Design review of an antibody Fv against FliS

The starting design is an antibody Fv that sits across helices and an adjoining loop of the flagellar secretion chaperone FliS from Bacillota. Every structure and binding outcome here is predicted, not measured.

Starting design: VH: QVQLQESGPGLVKPSETLSLTCTVSGFSIEFYVFHWVRQAPGKGLEWLGVILLRASTEYNTPFTSRLTISVDTSKNQFSLKLSSVTAADTAVYYCARSYKKGLEHWGQGTLVTVSS VL: EIVLTQSPDFQSVTPKEKVTITCRASQSVGSYLHWYQQKPDQSPKLLIKHASELLSGIPSRFSGSGSGTDFTLTINSLEAEDAATYYCQQSYNNSYTFGQGTKLEIK

Target: MDARGYQQYKQQSINSMTPGELLMLLYDELVKRSTLASIALEKQDWTTFEGALDRCIDIVNYLDETLDHKYPISHDLSRMYDYFTYELGRIKVGRNKKELERVRPMLADMRDAFRAAEKGGDASQEKQA

Predicted starting complex, target first:
Amino acid sequence: MDARGYQQYKQQSINSMTPGELLMLLYDELVKRSTLASIALEKQDWTTFEGALDRCIDIVNYLDETLDHKYPISHDLSRMYDYFTYELGRIKVGRNKKELERVRPMLADMRDAFRAAEKGGDASQEKQA
Amino acid sequence: QVQLQESGPGLVKPSETLSLTCTVSGFSIEFYVFHWVRQAPGKGLEWLGVILLRASTEYNTPFTSRLTISVDTSKNQFSLKLSSVTAADTAVYYCARSYKKGLEHWGQGTLVTVSS
Amino acid sequence: EIVLTQSPDFQSVTPKEKVTITCRASQSVGSYLHWYQQKPDQSPKLLIKHASELLSGIPSRFSGSGSGTDFTLTINSLEAEDAATYYCQQSYNNSYTFGQGTKLEIK
Repeated sequence: MDARGYQQYKQQSINSMTPGELLMLLYDELVKRSTLASIALEKQDWTTFEGALDRCIDIVNYLDETLDHKYPISHDLSRMYDYFTYELGRIKVGRNKKELERVRPMLADMRDAFRAAEKGGDASQEKQA
Repeated sequence: QVQLQESGPGLVKPSETLSLTCTVSGFSIEFYVFHWVRQAPGKGLEWLGVILLRASTEYNTPFTSRLTISVDTSKNQFSLKLSSVTAADTAVYYCARSYKKGLEHWGQGTLVTVSS
Repeated sequence: EIVLTQSPDFQSVTPKEKVTITCRASQSVGSYLHWYQQKPDQSPKLLIKHASELLSGIPSRFSGSGSGTDFTLTINSLEAEDAATYYCQQSYNNSYTFGQGTKLEIK
């Protein structure tokens, strides 16, 4: 499958998803990329390491971008997203394994919290963000 | 570097549908928030709408019945359709990408004239 | 709907002088207000995010202040290249709206 065929396949899958399903896709990709960064750090593959963290930062910035600030929880979520982009940026520059392994479980916990909320109810940006 | 380019017909007849496409290069549009903004000749900027989470859109209130914004990830494009146009819809149309809620990247704009 | 009202609509100014442009929101937008510069026949350019955060590459003579409903864009020591139309824009909700614009001309 060439790049055009792959992109078309992704488009079809994403467009059939609810906002909650799209949000979970972003969280899963975030955790996956942070794991890739950990593996690349151990191998001293700095190109892959920086690319993976840049993608994590892009995803967190996207999540922050979609918040509707008329809902009170958006303030707390925005602060949490700002924390993650700040820490991931520092980890990228400093190549700090200990800090990466501290932050990665926090990202996974966030994903798991939203997954639990999605199963038990609506986890949309408009309600819980 | 992110680059955005508007394309579409420069002339549209009244009562027809204005259709524009924004092509994004440099990055996939998969994880970014995109907007359409227009500017009538000699007038100010008018926000038309935003696409969020691919399936969620917000439109400026006067346009909710006429405006559709959609995305095609496979072509790295997003689109504007504005139905039932009149001369009041003559404007330069911009696509833009936001970052931290500010519109940091803009296309060059394309003039669409609504005339018989 | 959040309405942004800029003042003045137009100002003719002398180089090296201080210029102040205001933006008033019809309801609180917190710090989710941004400022743009648009020169003739060009796309808008973001100058300031979140009321006061100057973007990289923007001259330090530009500054922003305010929160809630009242915001100010200041140009200290105006340069000829600053002749443009300036817009405020809010993003407090996901319904991004612009002020009507303020046109600055150089005497």

Numbering runs sequentially along each chain, and binder residues are labelled heavy or light. Heavy F31 and L53 cover a largely hydrophobic patch formed by target L22, L26, I59 and Y62. Heavy CDR3 meets the target's acidic D64, E65 and D82, while light Y32 and Y92 rest against target H69.

Round 1 tries E to N at heavy 58, K to E at heavy 101 and Y to D at light 32; predicted binding drops sharply. The variant cannot be placed reliably. Heavy E58 has no steady contact to lose, but heavy K101 hydrogen-bonds to target E65 and L67, and light Y32 to target H69. Reversing a charge beside target E65 plausibly causes repulsion.

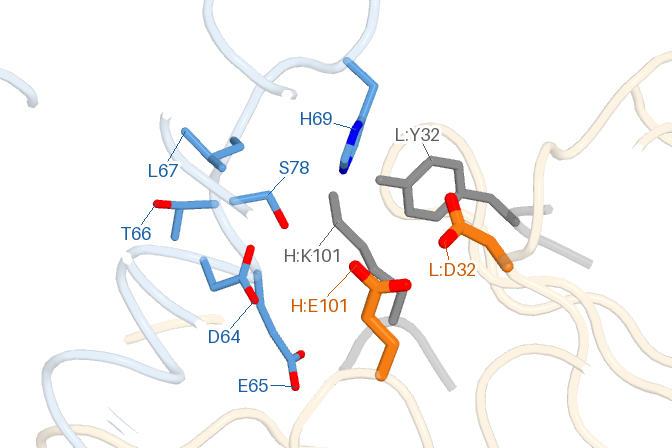
Heavy K101 to E and light Y32 to D near target E65 and H69, with old side chains gray, new ones orange and target residues blue. Throughout, dashed lines are the polar contacts of just the one model drawn; the text follows the consensus of the predictions, so the two can differ.

Round 2 changes E to W at heavy 30, V to R at heavy 33 and K to N at heavy 100, and modelled affinity is far down. Again no dependable pose emerges. Neutral replacements cannot keep the salt bridges from heavy E30 to target K10 or from heavy K100 to target D64 and D82, and arginine may crowd the valine's place against target Y62 and E65.

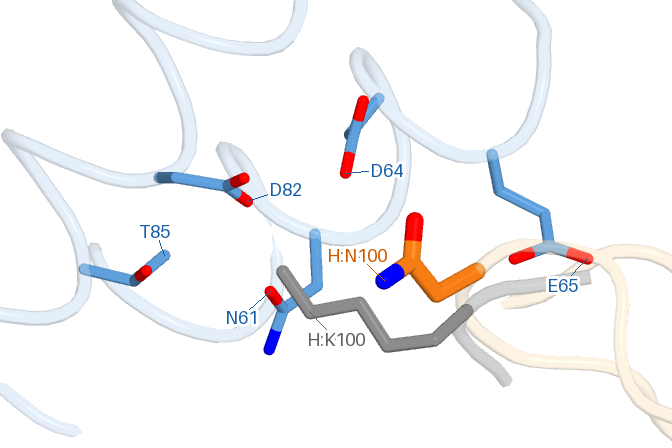
Heavy K100 to N, laid onto the earlier pose, near target D64, E65 and D82.

When round 3 introduces Y to Q at heavy 32 and Y to R at heavy 99, predicted binding improves. Glutamine keeps the hydrogen bond to target D58, and arginine keeps the contact with target N61. Light Y96 gains a hydrogen bond to target E65, though heavy K100 loses its bridge to target D64. Extra positive charge may suit this acidic surface. Both edits enter the working design.

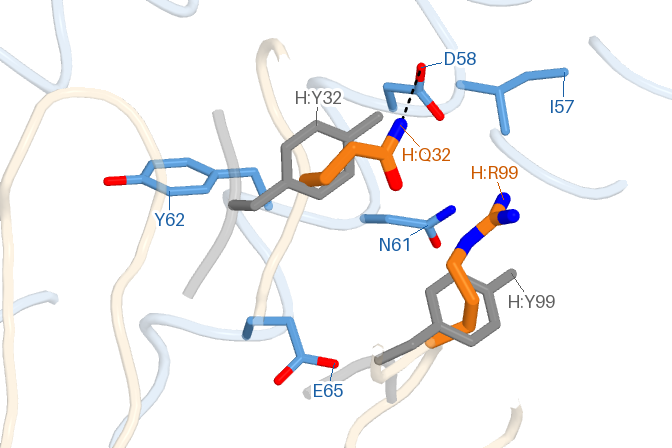
Heavy Y99 to R and Y32 to Q near target D58 and N61.

Round 4 tries Q to Y at heavy 32, V to P at heavy 33 and R to Y at heavy 99; computed binding falls steeply. The restored tyrosines contact target I57, D58 and N61, but proline touches only target E65, where valine also reaches Y62. Proline may also constrain the loop, although its effect is mixed with that of undoing round 3.

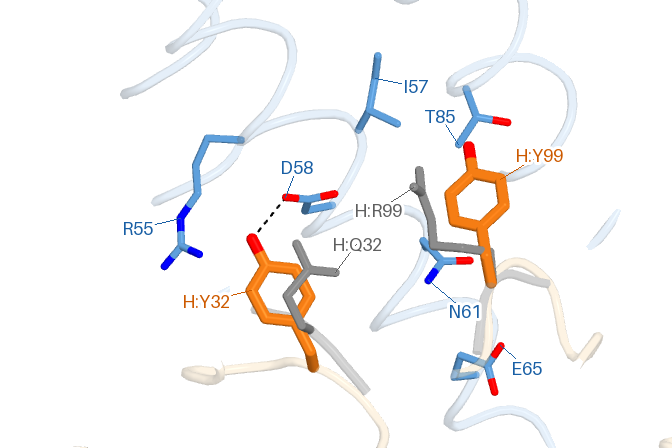
Heavy R99 to Y and Q32 to Y near target I57, D58 and N61.

Round 5 changes F to T at heavy 31, Q to N at heavy 32 and S to R at heavy 98, and predicted affinity is down. The pose shifts. Threonine hydrogen-bonds to target R55 but gives up the ring's packing against target L26 and I59, and the shorter asparagine loses target D58. A new salt bridge from the arginine to target E65 apparently does not compensate.

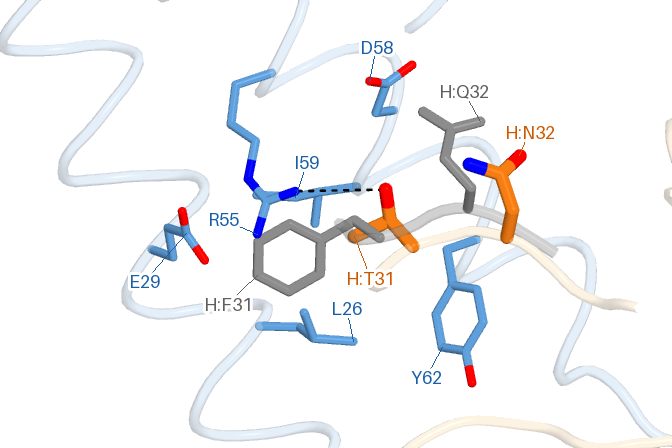
Heavy F31 to T and Q32 to N near target L26, R55 and D58.

When round 6 introduces E to Y at heavy 30, Q to H at heavy 32 and V to H at heavy 33, modelled binding is greatly weakened. With no trustworthy pose, the new contacts are unknown. Heavy E30's salt bridge, now to target R55, cannot survive, and the added rings may crowd target D58 and Y62.

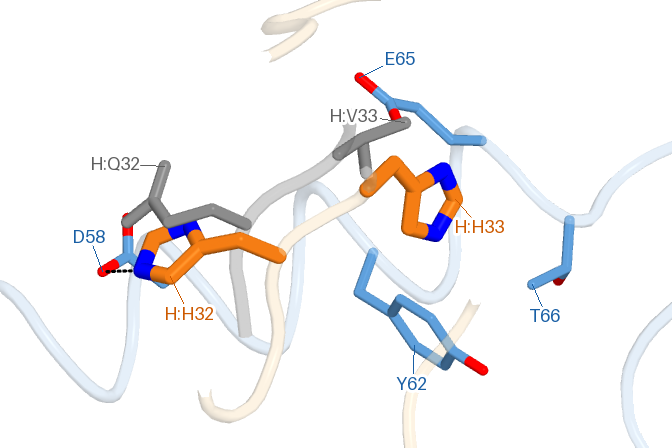
Heavy V33 to H and Q32 to H near target D58, Y62 and E65.

Round 7 tries F to Y at heavy 31, V to Y at heavy 33 and R to M at heavy 54; predicted binding drops. Heavy Y31 still covers target L26 and I59, heavy Y33 adds target T66, and methionine keeps target I14. Heavy L52 loses its packing against target Y62, and light Y96 its bond to target E65. These mixed changes do not clearly explain the decline.

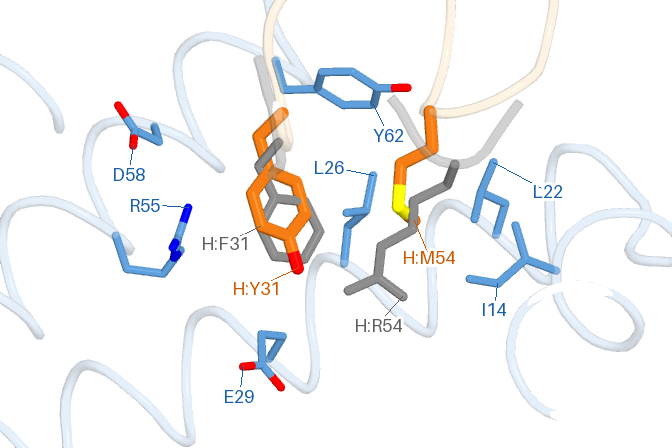
Heavy F31 to Y and R54 to M near target I14, L26 and Y62.

Round 8 changes S to R at heavy 56, E to D at heavy 58 and Y to D at light 92, and computed affinity is up. The arginine only grazes target Y62, heavy 58 still lacks steady contact, and light 92 largely lets go of target H69 and K70. The benefit may be indirect, as heavy L53 settles against target L22 and Y62 and heavy K100 regains its bridge to target D64. All three edits are kept.

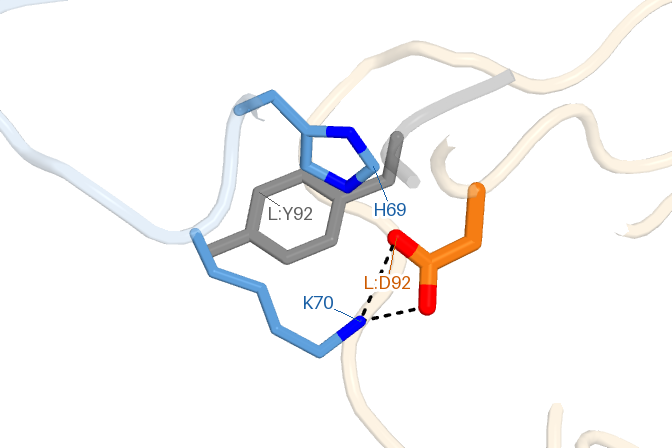
Light Y92 to D near target H69 and K70.

When round 9 introduces L to R at heavy 52, R to L at heavy 54 and Y to L at light 32, predicted binding improves. Heavy R52 lies against target Y62, which leucine only brushes. Heavy 54 trades target M17 for I14 and L22, heavy L53 extends to target L26, and light L32 keeps target H69. Fuller coverage of the hydrophobic patch is a likely reason, and this becomes the working design.

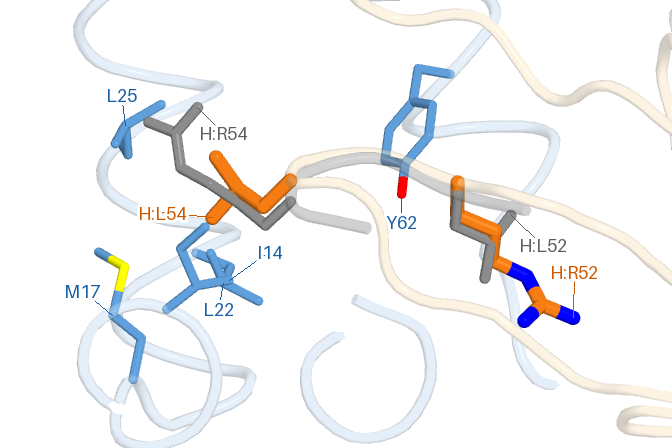
Heavy R54 to L and L52 to R near target I14, L22 and Y62.

Round 10 tries A to G at heavy 55, G to L at light 30 and E to T at light 53; modelled binding rises. Leucine reaches target H69 and K70, where glycine offers no side chain, although heavy L54 loses target L22. The other edited positions make no steady contact before or after, so the new packing is the likeliest cause, though it is not tested alone. All three edits carry forward.

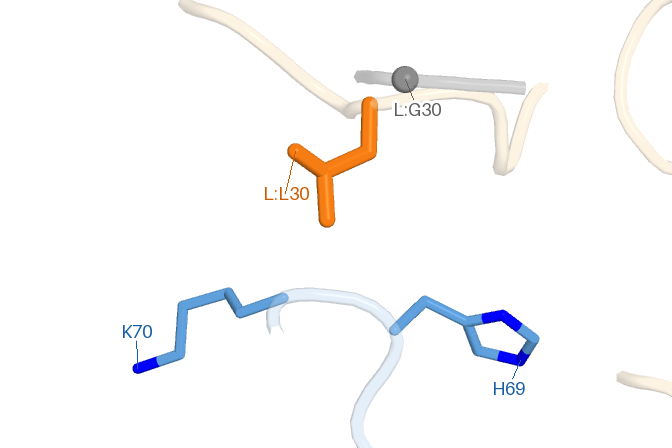
Light G30 to L near target H69 and K70.

Round 11 changes V to I at heavy 33, S to H at heavy 98 and R to Q at heavy 99, and predicted affinity is sharply down. Isoleucine keeps target Y62 and E65, and histidine still bonds to target E65, but glutamine only skims target N61. Heavy K100 and K101 lose hydrogen bonds to target S78 and L67 respectively, suggesting that added bulk or lost charge unsettles their loop.

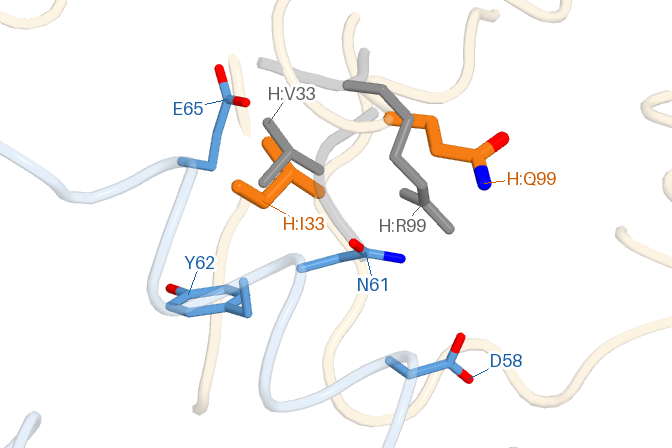
Heavy V33 to I and R99 to Q near target N61, Y62 and E65.

When round 12 introduces S to T at heavy 28 and L to Y at heavy 53, computed binding is essentially unchanged. Heavy 28 remains at the fringe of target R55 and D58. Tyrosine loses target L22 but preserves leucine's packing on target L26 and Y62 and the backbone hydrogen bond to the latter, which seems sufficient. Neither edit is adopted.

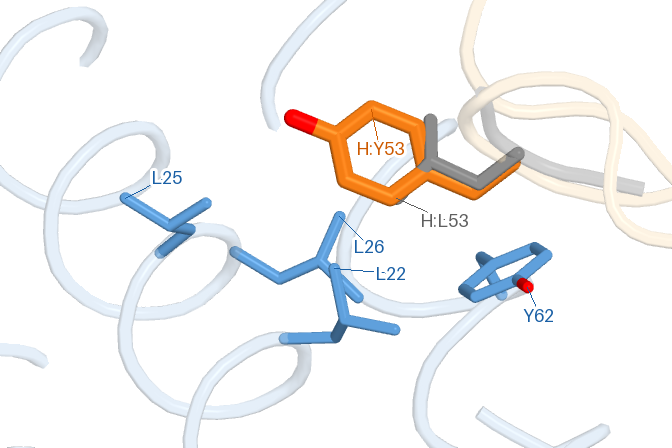
Heavy L53 to Y near target L22, L26 and Y62.

Round 13 tries E to N at heavy 30, F to L at heavy 31 and K to R at heavy 101; predicted binding drops a long way. Heavy 30 is marginal either way, while leucine keeps target I59 but misses L26. Arginine retains lysine's bonds and adds target H69, yet heavy K100 loses target S78 and light L30 loses target K70. Either the missing ring or the bulkier charged group could be responsible.

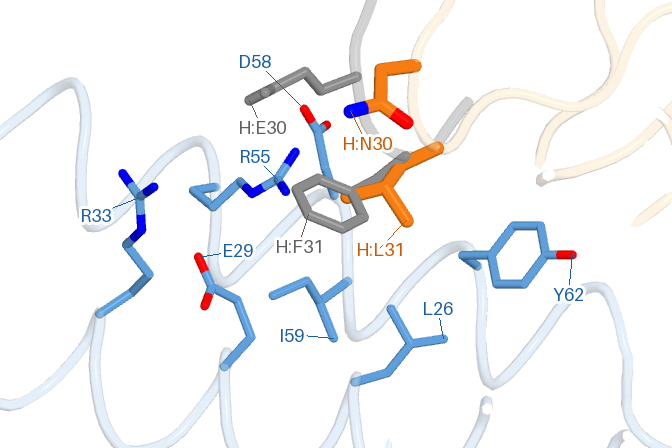
Heavy F31 to L and E30 to N near target L26, R55 and I59.

Round 14 changes L to I at heavy 53, R to K at heavy 56 and K to R at heavy 100, and modelled affinity is far down. Isoleucine loses target L22 and the backbone bond to target Y62, and lysine drops heavy R56's current hydrogen bond to the target M17 backbone. Heavy R100 bridges target D64 and D82 but misses S78. Charge is conserved throughout, so shape and reach probably matter.

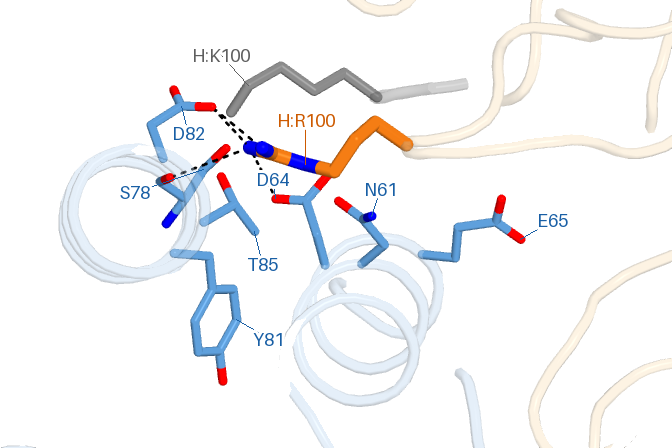
Heavy K100 to R near target D64, S78 and D82.

The best design is the one from round 10, which accumulates the edits of rounds 3, 8, 9 and 10. Its interface is confidently modelled, and it is predicted to bind far better than the start.

Final design: VH: QVQLQESGPGLVKPSETLSLTCTVSGFSIEFQVFHWVRQAPGKGLEWLGVIRLLGRTDYNTPFTSRLTISVDTSKNQFSLKLSSVTAADTAVYYCARSRKKGLEHWGQGTLVTVSS VL: EIVLTQSPDFQSVTPKEKVTITCRASQSVLSLLHWYQQKPDQSPKLLIKHASTLLSGIPSRFSGSGSGTDFTLTINSLEAEDAATYYCQQSDNNSYTFGQGTKLEIK

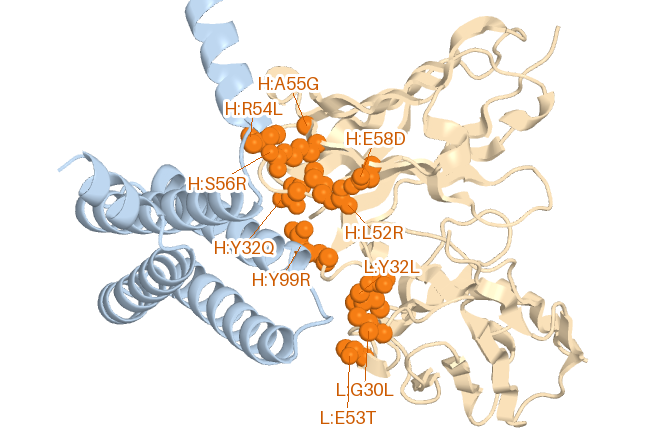
The final complex, with FliS pale blue, the binder pale orange and side chains that differ from the start as orange spheres.

The predictions favor hydrophobic cover over target I14, L22, L26, I59 and Y62, supplied by phenylalanine at heavy 31, a compact valine at heavy 33 and leucines at heavy 53 and 54, with tyrosine tolerated at heavy 53. Beside these, arginines at heavy 52 and 56 reach target Y62 and the M17 backbone. Along the acidic stretch from target D58 to E65, and at D82, they favor hydrogen bonding from heavy Q32 and S98 and positive charge from heavy R99, K100 and K101. Leucines at light 30 and 32 suit the target loop around H69.

They disfavor sets of edits that remove positive charge from heavy CDR3, enlarge heavy 33 or 98, or replace heavy F31. Even swaps between lysine and arginine deserve caution. Because every round combines edits, each single-position preference remains an inference.